Mutating a nanobody against an acyl carrier protein

The target is an acyl carrier protein from Actinomycetes: MDTSQEAIARWCQEYVAELLEVPASSLGLDTDFDKLGIDSALAVSLLMEVEERYDVDLSPETLFENPNLNAVAAYLHEQLRQRVAP

The binder starts as this nanobody, numbered sequentially along its chain: QVQLVETGGGLVQPGGSLRLSCTASGFIVRDAIMYWVRQAPGKGLEWLSGIVGEEAKTSYARSVKGRFTISRDNAKNTLYLQMNSLQPDDTAVYFCVKVDLFLASGSIPYYWGQGTQVTVSS

Predicted starting complex, target first:
């Protein structure tokens, strides 16, 4: 599993794009979630998928501190780096 | 207006099972973000599981995955937590929680029930 920030951001982008039924490239990675047309249920669904895929614990507050796909990916990358390296 | 009432807690032997219920009013559980959270004596809050939206996307904390199952009955507007293989470490007050997420304003109101005590002891 590629846990680079870029890989995480692309995976999240593709997940959101599938649910919104839009091309992944139409979702700017630095565009705030509220501007992407993401409602609260979809945003939390993204967090839950990320938690499952990467085996991390996240909270909804993560979305405010990290309000776009790149920010979430950067946060996850840092969490995974700390947890994978005993 | 939002009200959450947990029931189903009690004393159970190690290895036992309980099903918690949370009856909701003031909103539609099917459309909501709903969590179960617990607080063991002298400990902080621990998120356990969530169920989200009409698709019923579910997620579980690693500590309970495989033992606990979140579900809901939309006709009764009720959330459930089925807890199996209970151990003394599961002793806690269990809370039903509704979460609103307002992305534009950065607000996450949490609505809590009163909690129901679960005690796992021989």
């Amino acid at each position: 599993m590629d846990t680079s920030q870029e890989a995480i951001a692309r995976w999240c982008q593709e997940y959101v794009a599938e649910l919104l039924e839009v091309p992944a490239s139409s979702l700017g990675l630095d565009t705030d979630f509220d501007k992407l047309g993401i409602d609260s249920a979809l945003a939390v669904s993204l967090l839950m998928e990320v938690e499952e895929r990467y085996d991390v614990d996240l909270s909804p507050e993560t979305l405010f501190e990290n309000p776009n796909l790149n920010a979430v990916a950067a946060y996850l990358h840092e969490q995974l780096r700390q947890r994978v390296a005993p | 207006q939002v009200q959450l009432v947990e029931t189903g807690g009690g004393l159970v032997q190690p290895g036992g099972s309980l099903r918690l219920s949370c009856t909701a009013s003031g909103f539609i559980v099917r459309d909501a973000i709903m969590y179960w959270v617990r607080q063991a004596p002298g400990k902080g809050l621990e998120w356990l599981s969530g169920i989200v939206g009409e698709e019923a996307k579910t997620s579980y904390a690693r500590s309970v995955k495989g033992r606990f199952t979140i579900s809901r009955d939309n006709a009764k507007n009720t959330l459930y937590l089925q807890m199996n293989s209970l151990q003394p470490d599961d002793t806690a007050v269990y809370f039903c929680v509704k979460v609103d997420l307002f992305l534009a304003s950065g607000s996450i109101p949490y609505y809590w029930g009163q909690g129901t005590q679960v005690t796992v002891s021989s």

Every structure and every change in binding described here is a computed prediction, not a measurement.

Step 1. The binder's I51, in CDR2, makes no consistent contact with the target. What does I51W do?

Result: Predicted binding is stronger, and this variant becomes the incumbent, the design on which further mutations are made. W51 only grazes target M48. Elsewhere, binder W47 settles against target S59 and P60, while binder R62 trades its salt bridge with target D55 for simple packing. The benefit may therefore come indirectly, from a shift in how the nanobody sits.

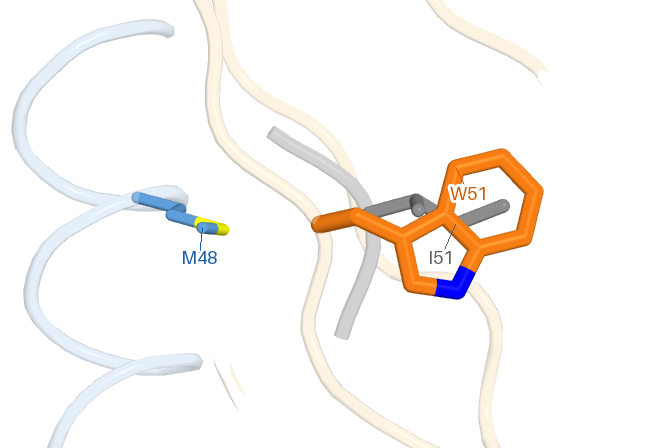
I51W beside target M48, with the old side chain gray, the new one orange and the target blue. These views use one predicted model apiece and draw its polar contacts as dashes; the text goes by what most predictions agree on, which may be fewer bonds.

Step 2. Binder I33, in CDR1, rests on target S40 and V44, and binder Y110, in CDR3, hydrogen-bonds to target E61. How do I33W and Y110R fare together?

Result: Predicted binding is far weaker, and the incumbent stays. No reliable bound arrangement emerges. Tryptophan may crowd the target helix, or arginine may be a poor substitute for tyrosine despite a charge that complements E61.

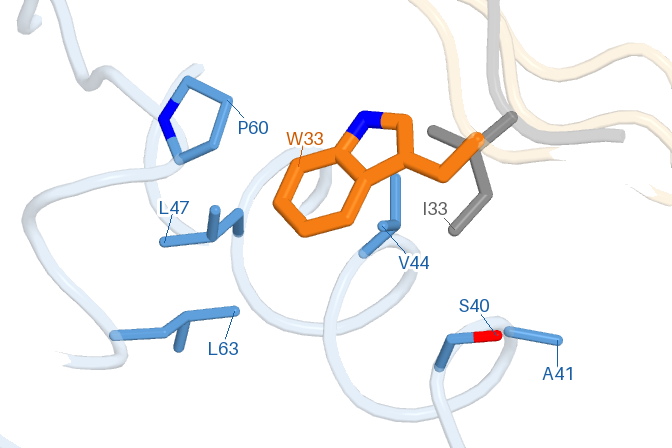
I33W among target S40, A41, V44, L47, P60 and L63.

Step 3. What about I33M, at the same spot on target S40 and V44, combined with T58Y, at a CDR2 residue that just brushes target M48?

Result: The modelled interface deteriorates, so neither mutation is kept. Both new residues touch what their predecessors touched, which leaves the decline unexplained by the contacts.

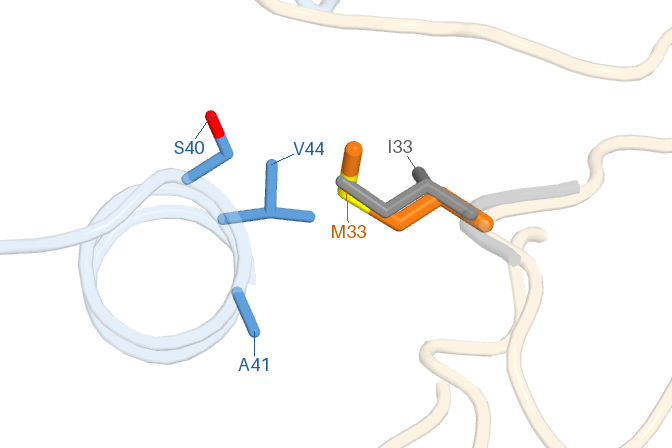
I33M with target S40, A41 and V44.

Step 4. The binder's Y35, in CDR1, lies against target P60, next to the E61 that binder Y110 hydrogen-bonds. What follows from Y35K and Y110W?

Result: Predicted binding is sharply reduced, and the pair is dropped. The nanobody cannot be placed with confidence. Lysine may bring a charge into largely nonpolar surroundings, while tryptophan, though aromatic, lacks tyrosine's hydroxyl. Either could be responsible.

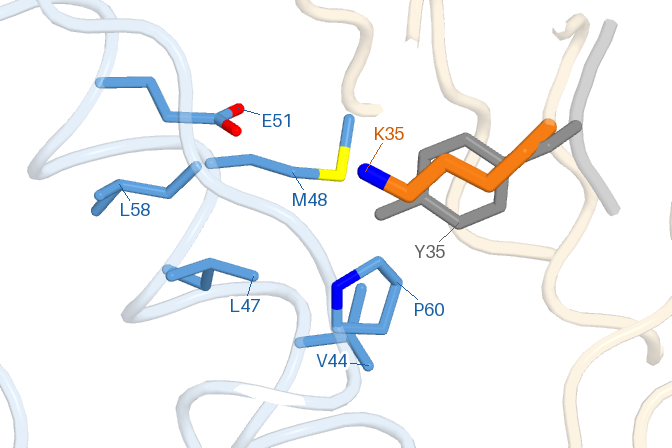
Y35K near target V44, L47, M48, E51, L58 and P60.

Step 5. Y35M puts an uncharged side chain in place of the ring on target P60, and F102L alters a CDR3 residue with no lasting target contact. How does this pair compare with the incumbent?

Result: Its predicted binding is much weaker, with no dependable model of the complex, and it is set aside. The two aromatic rings might help to shape the binder's own surface, but their effects cannot be separated here.

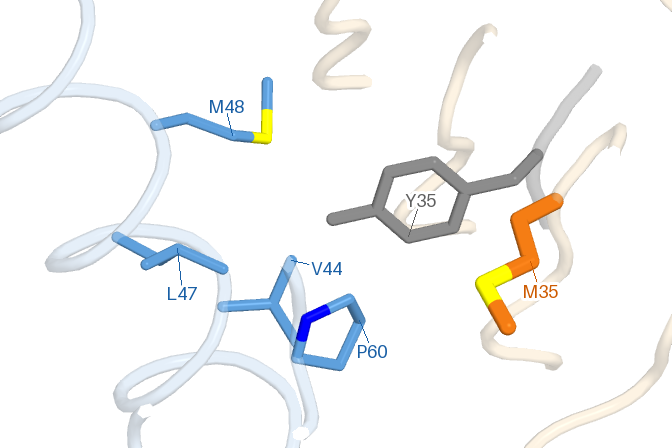
Y35M with target V44, L47, M48 and P60.

Step 6. Y35M, again at the contact with target P60, now comes with G50L and A104Y. Binder G50 lightly touches target M48, and binder A104 does the same with target D34. What happens when these two small residues grow?

Result: The modelled interface deteriorates badly, leaving no trustworthy pose, and the incumbent holds. There may be too little room for the larger side chains, although Y35M, shared with the previous step, is also a suspect.

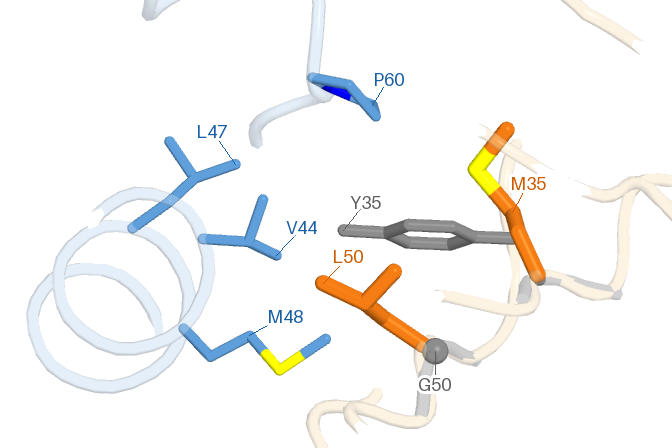
Y35M and G50L, laid onto the earlier design's pose, near target V44, L47, M48 and P60.

Step 7. Binder Y110 hydrogen-bonds to the negatively charged target E61. What does a positive charge do there, with Y110K as the only mutation?

Result: Predicted binding falls steeply, no convincing complex forms, and tyrosine is retained. This time the loss belongs to a single position. Tyrosine's rigid ring probably presents its hydroxyl to E61, or supports CDR3, in a way that flexible lysine cannot. A need for that geometry would also fit the arginine and tryptophan variants.

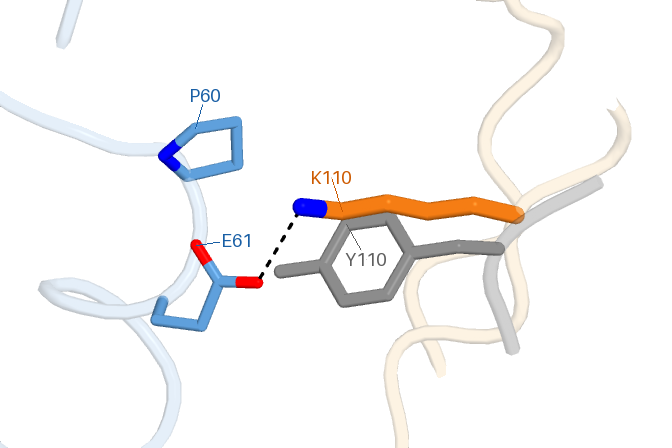
Y110K beside target P60 and E61.

Step 8. The binder's T58 makes only glancing contact with target M48. How does T58P alone turn out?

Result: Predicted binding is far weaker, the pose is uncertain, and the mutation is discarded. Proline restricts the backbone and removes its amide hydrogen, so it plausibly distorts the strand carrying binder K57 and S59. Both lie against target M48, and K57 also forms salt bridges with target E49 and E52.

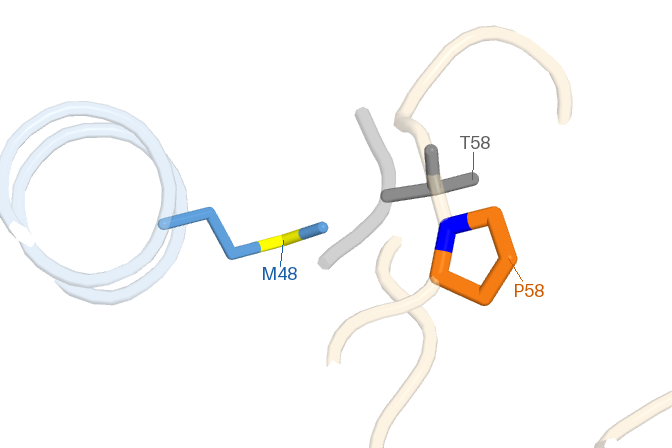
T58P next to target M48.

Step 9. In the binder, V29 has no regular target partner, E55 skims target S45, and G106 skims target F64. What comes of V29I, E55Y and G106R, one in each CDR?

Result: The modelled interface improves, and all three enter the incumbent. Y55 lies against target L19, A41, L42 and S45, while R106 rests on target F64 and hydrogen-bonds to its backbone. I29 remains out of steady contact. Binder Y35 gains target M48, and binder E54 gains target A41 but nears the like-charged D39. Binder R62 loses a salt bridge to target D57, and binder L101 a backbone hydrogen bond to target S40. The new contacts at 55 and 106 may outweigh these costs, though no mutation is isolated.

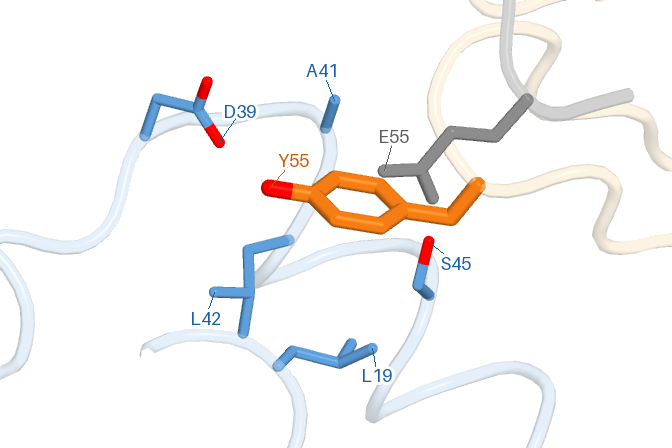
E55Y among target L19, D39, A41, L42 and S45.

Step 10. Binder I33 still sits on target S40 and V44, and binder S107 is at the edge of target F64. How does the new incumbent respond to I33W and S107W?

Result: Predicted binding is greatly reduced, and both are rejected. W33 now touches target V44 and P60, while W107 hardly engages F64. Binder L101 gains contacts, but binder Y35 loses target M48 and P60, and binder W47 loses target S59. A likely reading is that the bulky ring at 33 displaces its neighbours.

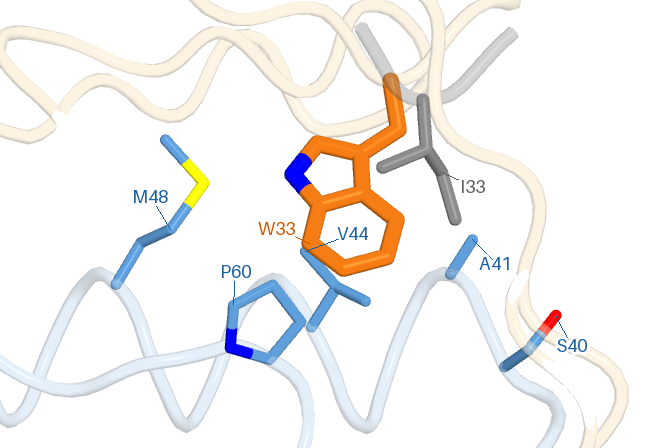
I33W with target S40, A41, V44, M48 and P60.

Step 11. Binder G50 scarcely reaches target M48, whereas binder I108, in CDR3, nestles against target P60, E61 and F64. What is the effect of G50I with I108L?

Result: Predicted binding is weaker, so the incumbent stands. I50 does pack against M48, L108 keeps the same partners, and binder L101 and L103 gain packing around target F64. However, binder I33 leaves target S40, and binder Y35 leaves target M48 and P60. Adding a side chain at 50 may disturb the surrounding fit more than it helps.

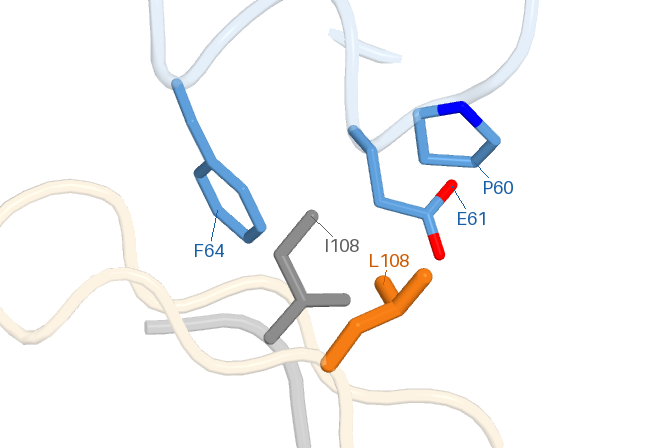
I108L against target P60, E61 and F64.

Step 12. The binder's W51 and S107 make marginal contact with target M48 and F64, respectively. Do W51V and S107I change anything?

Result: Predicted binding is essentially unchanged, and the incumbent is kept. Both new side chains stay just as marginal, and contacts elsewhere are both gained and lost. This suggests that position 51 does not require a large ring in this setting.

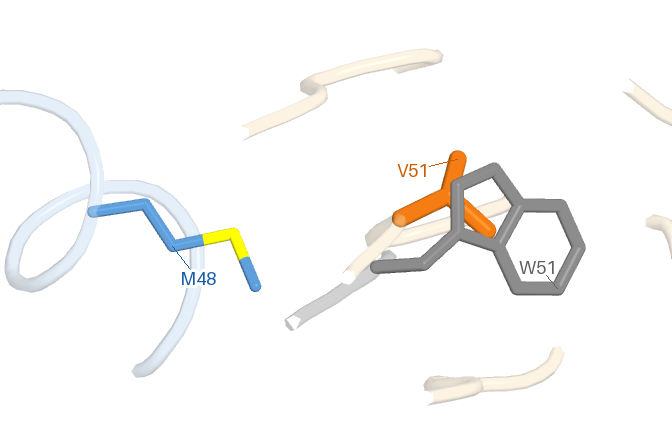
W51V beside target M48.

Step 13. Binder L103, in CDR3, currently sits among target F33, D34, I38 and A43, while binder I33 covers target S40 and V44. Where do I33E and L103V lead?

Result: To much weaker predicted binding and no credible pose, so neither carries forward. Burying glutamate against a valine on an acidic target is probably costly, and the shorter side chain at 103 may lose hydrophobic contact as well.

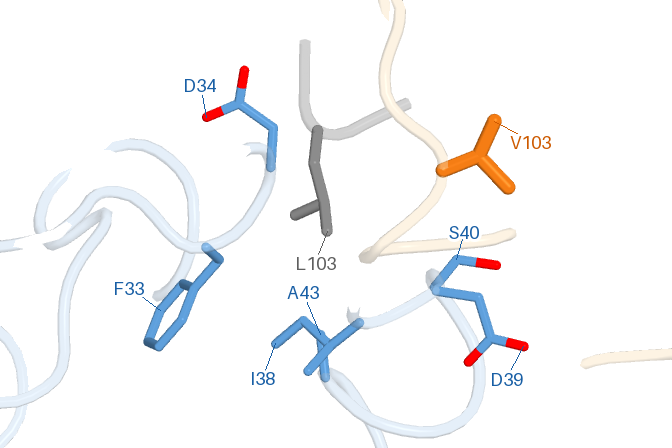
L103V, laid onto the earlier design's pose, near target F33, D34, I38, D39, S40 and A43.

Step 14. Binder Y55 spans target L19, A41, L42 and S45, and binder P109, in CDR3, has no stable contact. What do Y55L and P109F bring?

Result: Predicted binding is improved, making this the incumbent. L55 retains only target A41, and F109 finds no steady partner. Binder L103 gains target D39, while binder E54 withdraws from target A41 and D39. Less repulsion between the two acids, or a reshaped CDR3, could account for a gain that the mutated residues' own contacts do not explain.

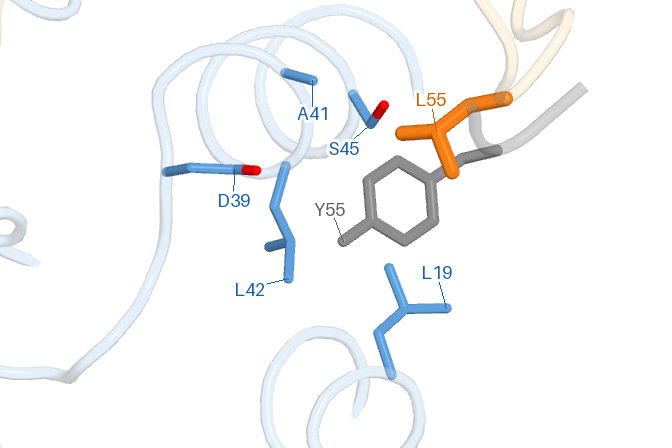
Y55L among target L19, D39, A41, L42 and S45.

Step 15. Binder L55 touches target A41, and binder S107 still grazes target F64. What if L55E restores the original glutamate while S107G removes a side chain?

Result: Predicted binding stays about level, and the incumbent remains. E55 only brushes target S45, and G107 remains at the fringe of F64. Both positions appear fairly tolerant, unless the two effects cancel.

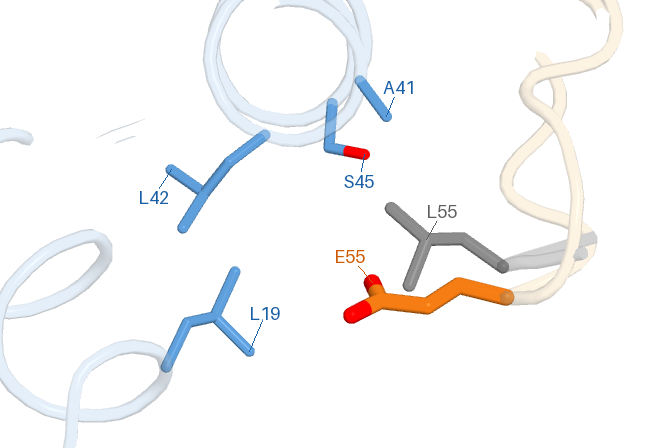
L55E with target L19, A41, L42 and S45.

Step 16. In the binder, S59 leans on target M48, L103 contacts target F33, D34, I38, D39 and A43, and S107 skims target F64. How do S59D, L103V and S107L perform together?

Result: The modelled interface deteriorates markedly, and none is adopted. D59 keeps M48 but lies close to the negative charge of target E51. V103 loses target I38 and A43 while picking up S40, L107 remains peripheral, and binder Y35 loses target M48. Charge repulsion and reduced hydrophobic packing are both plausible causes.

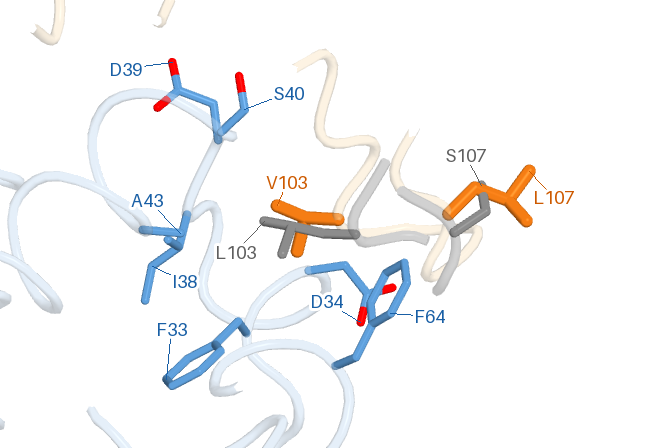
L103V and S107L with target F33, D34, I38, D39, S40, A43 and F64.

Step 17. Binder W51 lightly touches target M48, and binder L55 rests on target A41. What happens when the reversion W51I is paired with L55H?

Result: Predicted binding is stronger, and both mutations pass into the incumbent. I51 makes no steady contact, while H55 lies against target L19. Binder L101 gains target P60 and a backbone hydrogen bond to target S40, binder I33 shifts from target S40 to A41, and binder Y35 releases target M48 and P60. The gain may reflect this overall reseating. Tryptophan at 51, helpful in step 1, is evidently dispensable in this combination.

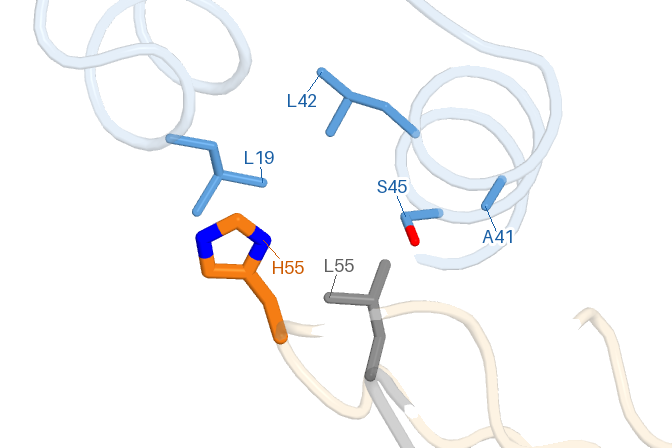
L55H near target L19, A41, L42 and S45.

Step 18. Binder L101 now packs against target S40, P60 and F64 in addition to its backbone hydrogen bond. Binder L103 touches target L63, and binder Y110 hydrogen-bonds to target E61. What do L101N, L103V and Y110K do to this part of CDR3?

Result: Predicted binding is drastically reduced, with no reliable placement, and the incumbent stays. Y110K alone causes such a loss in step 7, so the cost of changing the two leucines cannot be judged here.

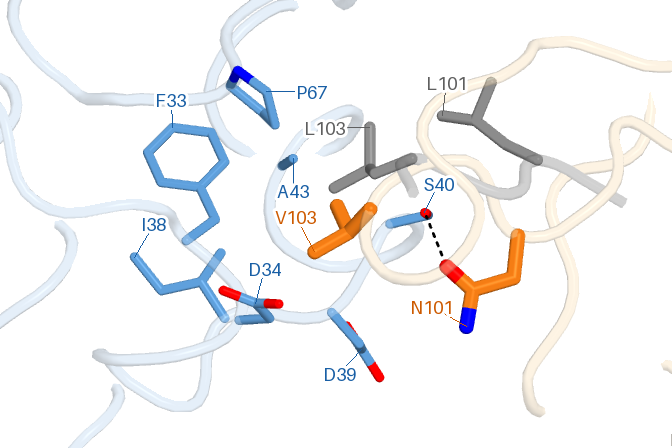
L103V and L101N with target F33, D34, I38, D39, S40, A43 and P67.

The best design overall is the incumbent from step 17: QVQLVETGGGLVQPGGSLRLSCTASGFIIRDAIMYWVRQAPGKGLEWLSGIVGEHAKTSYARSVKGRFTISRDNAKNTLYLQMNSLQPDDTAVYFCVKVDLFLASRSIFYYWGQGTQVTVSS

It differs from the start by V29I, E55H, G106R and P109F. Its predicted binding is far stronger, and its interface is modelled with confidence.

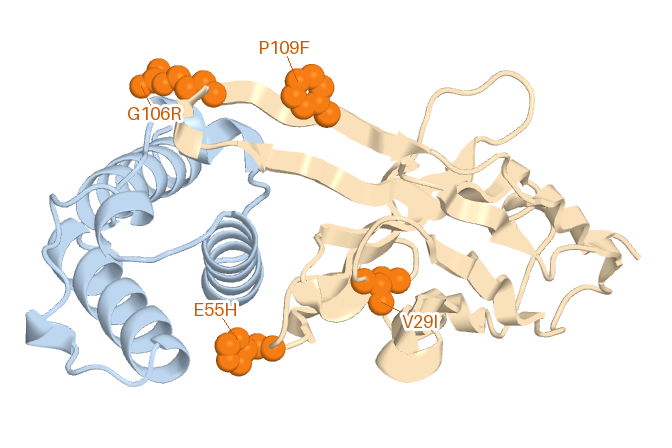
The whole final complex, with the target pale blue, the binder pale orange and side chains that differ from the start as orange spheres.

Against this target, the predictions favor a hydrophobic centre bordered by hydrogen bonds and positive charges. Aliphatic binder residues supply the centre: I33 and V52 on target A41 and V44, and L101, L103 and I108 across target P60, L63 and F64. Binder V52 and the small, neutral S59 cover target M48. Around them, binder K57 pairs with target E49 and E52, binder R62 with target D55 and D57, and binder R106 with target E65 while also holding F64. Tyrosine at 110, hydrogen-bonded to target E61, is the best-supported side-chain preference. Binder positions 51 and 55 accept more variety.

The predictions argue most directly against lysine at binder position 110 and proline at 58. Combined mutations also cast doubt on bulk or negative charge at 33, replacing Y35, enlarging G50, shortening L103, and placing an acid at 59, close to the target's own acidic side chains.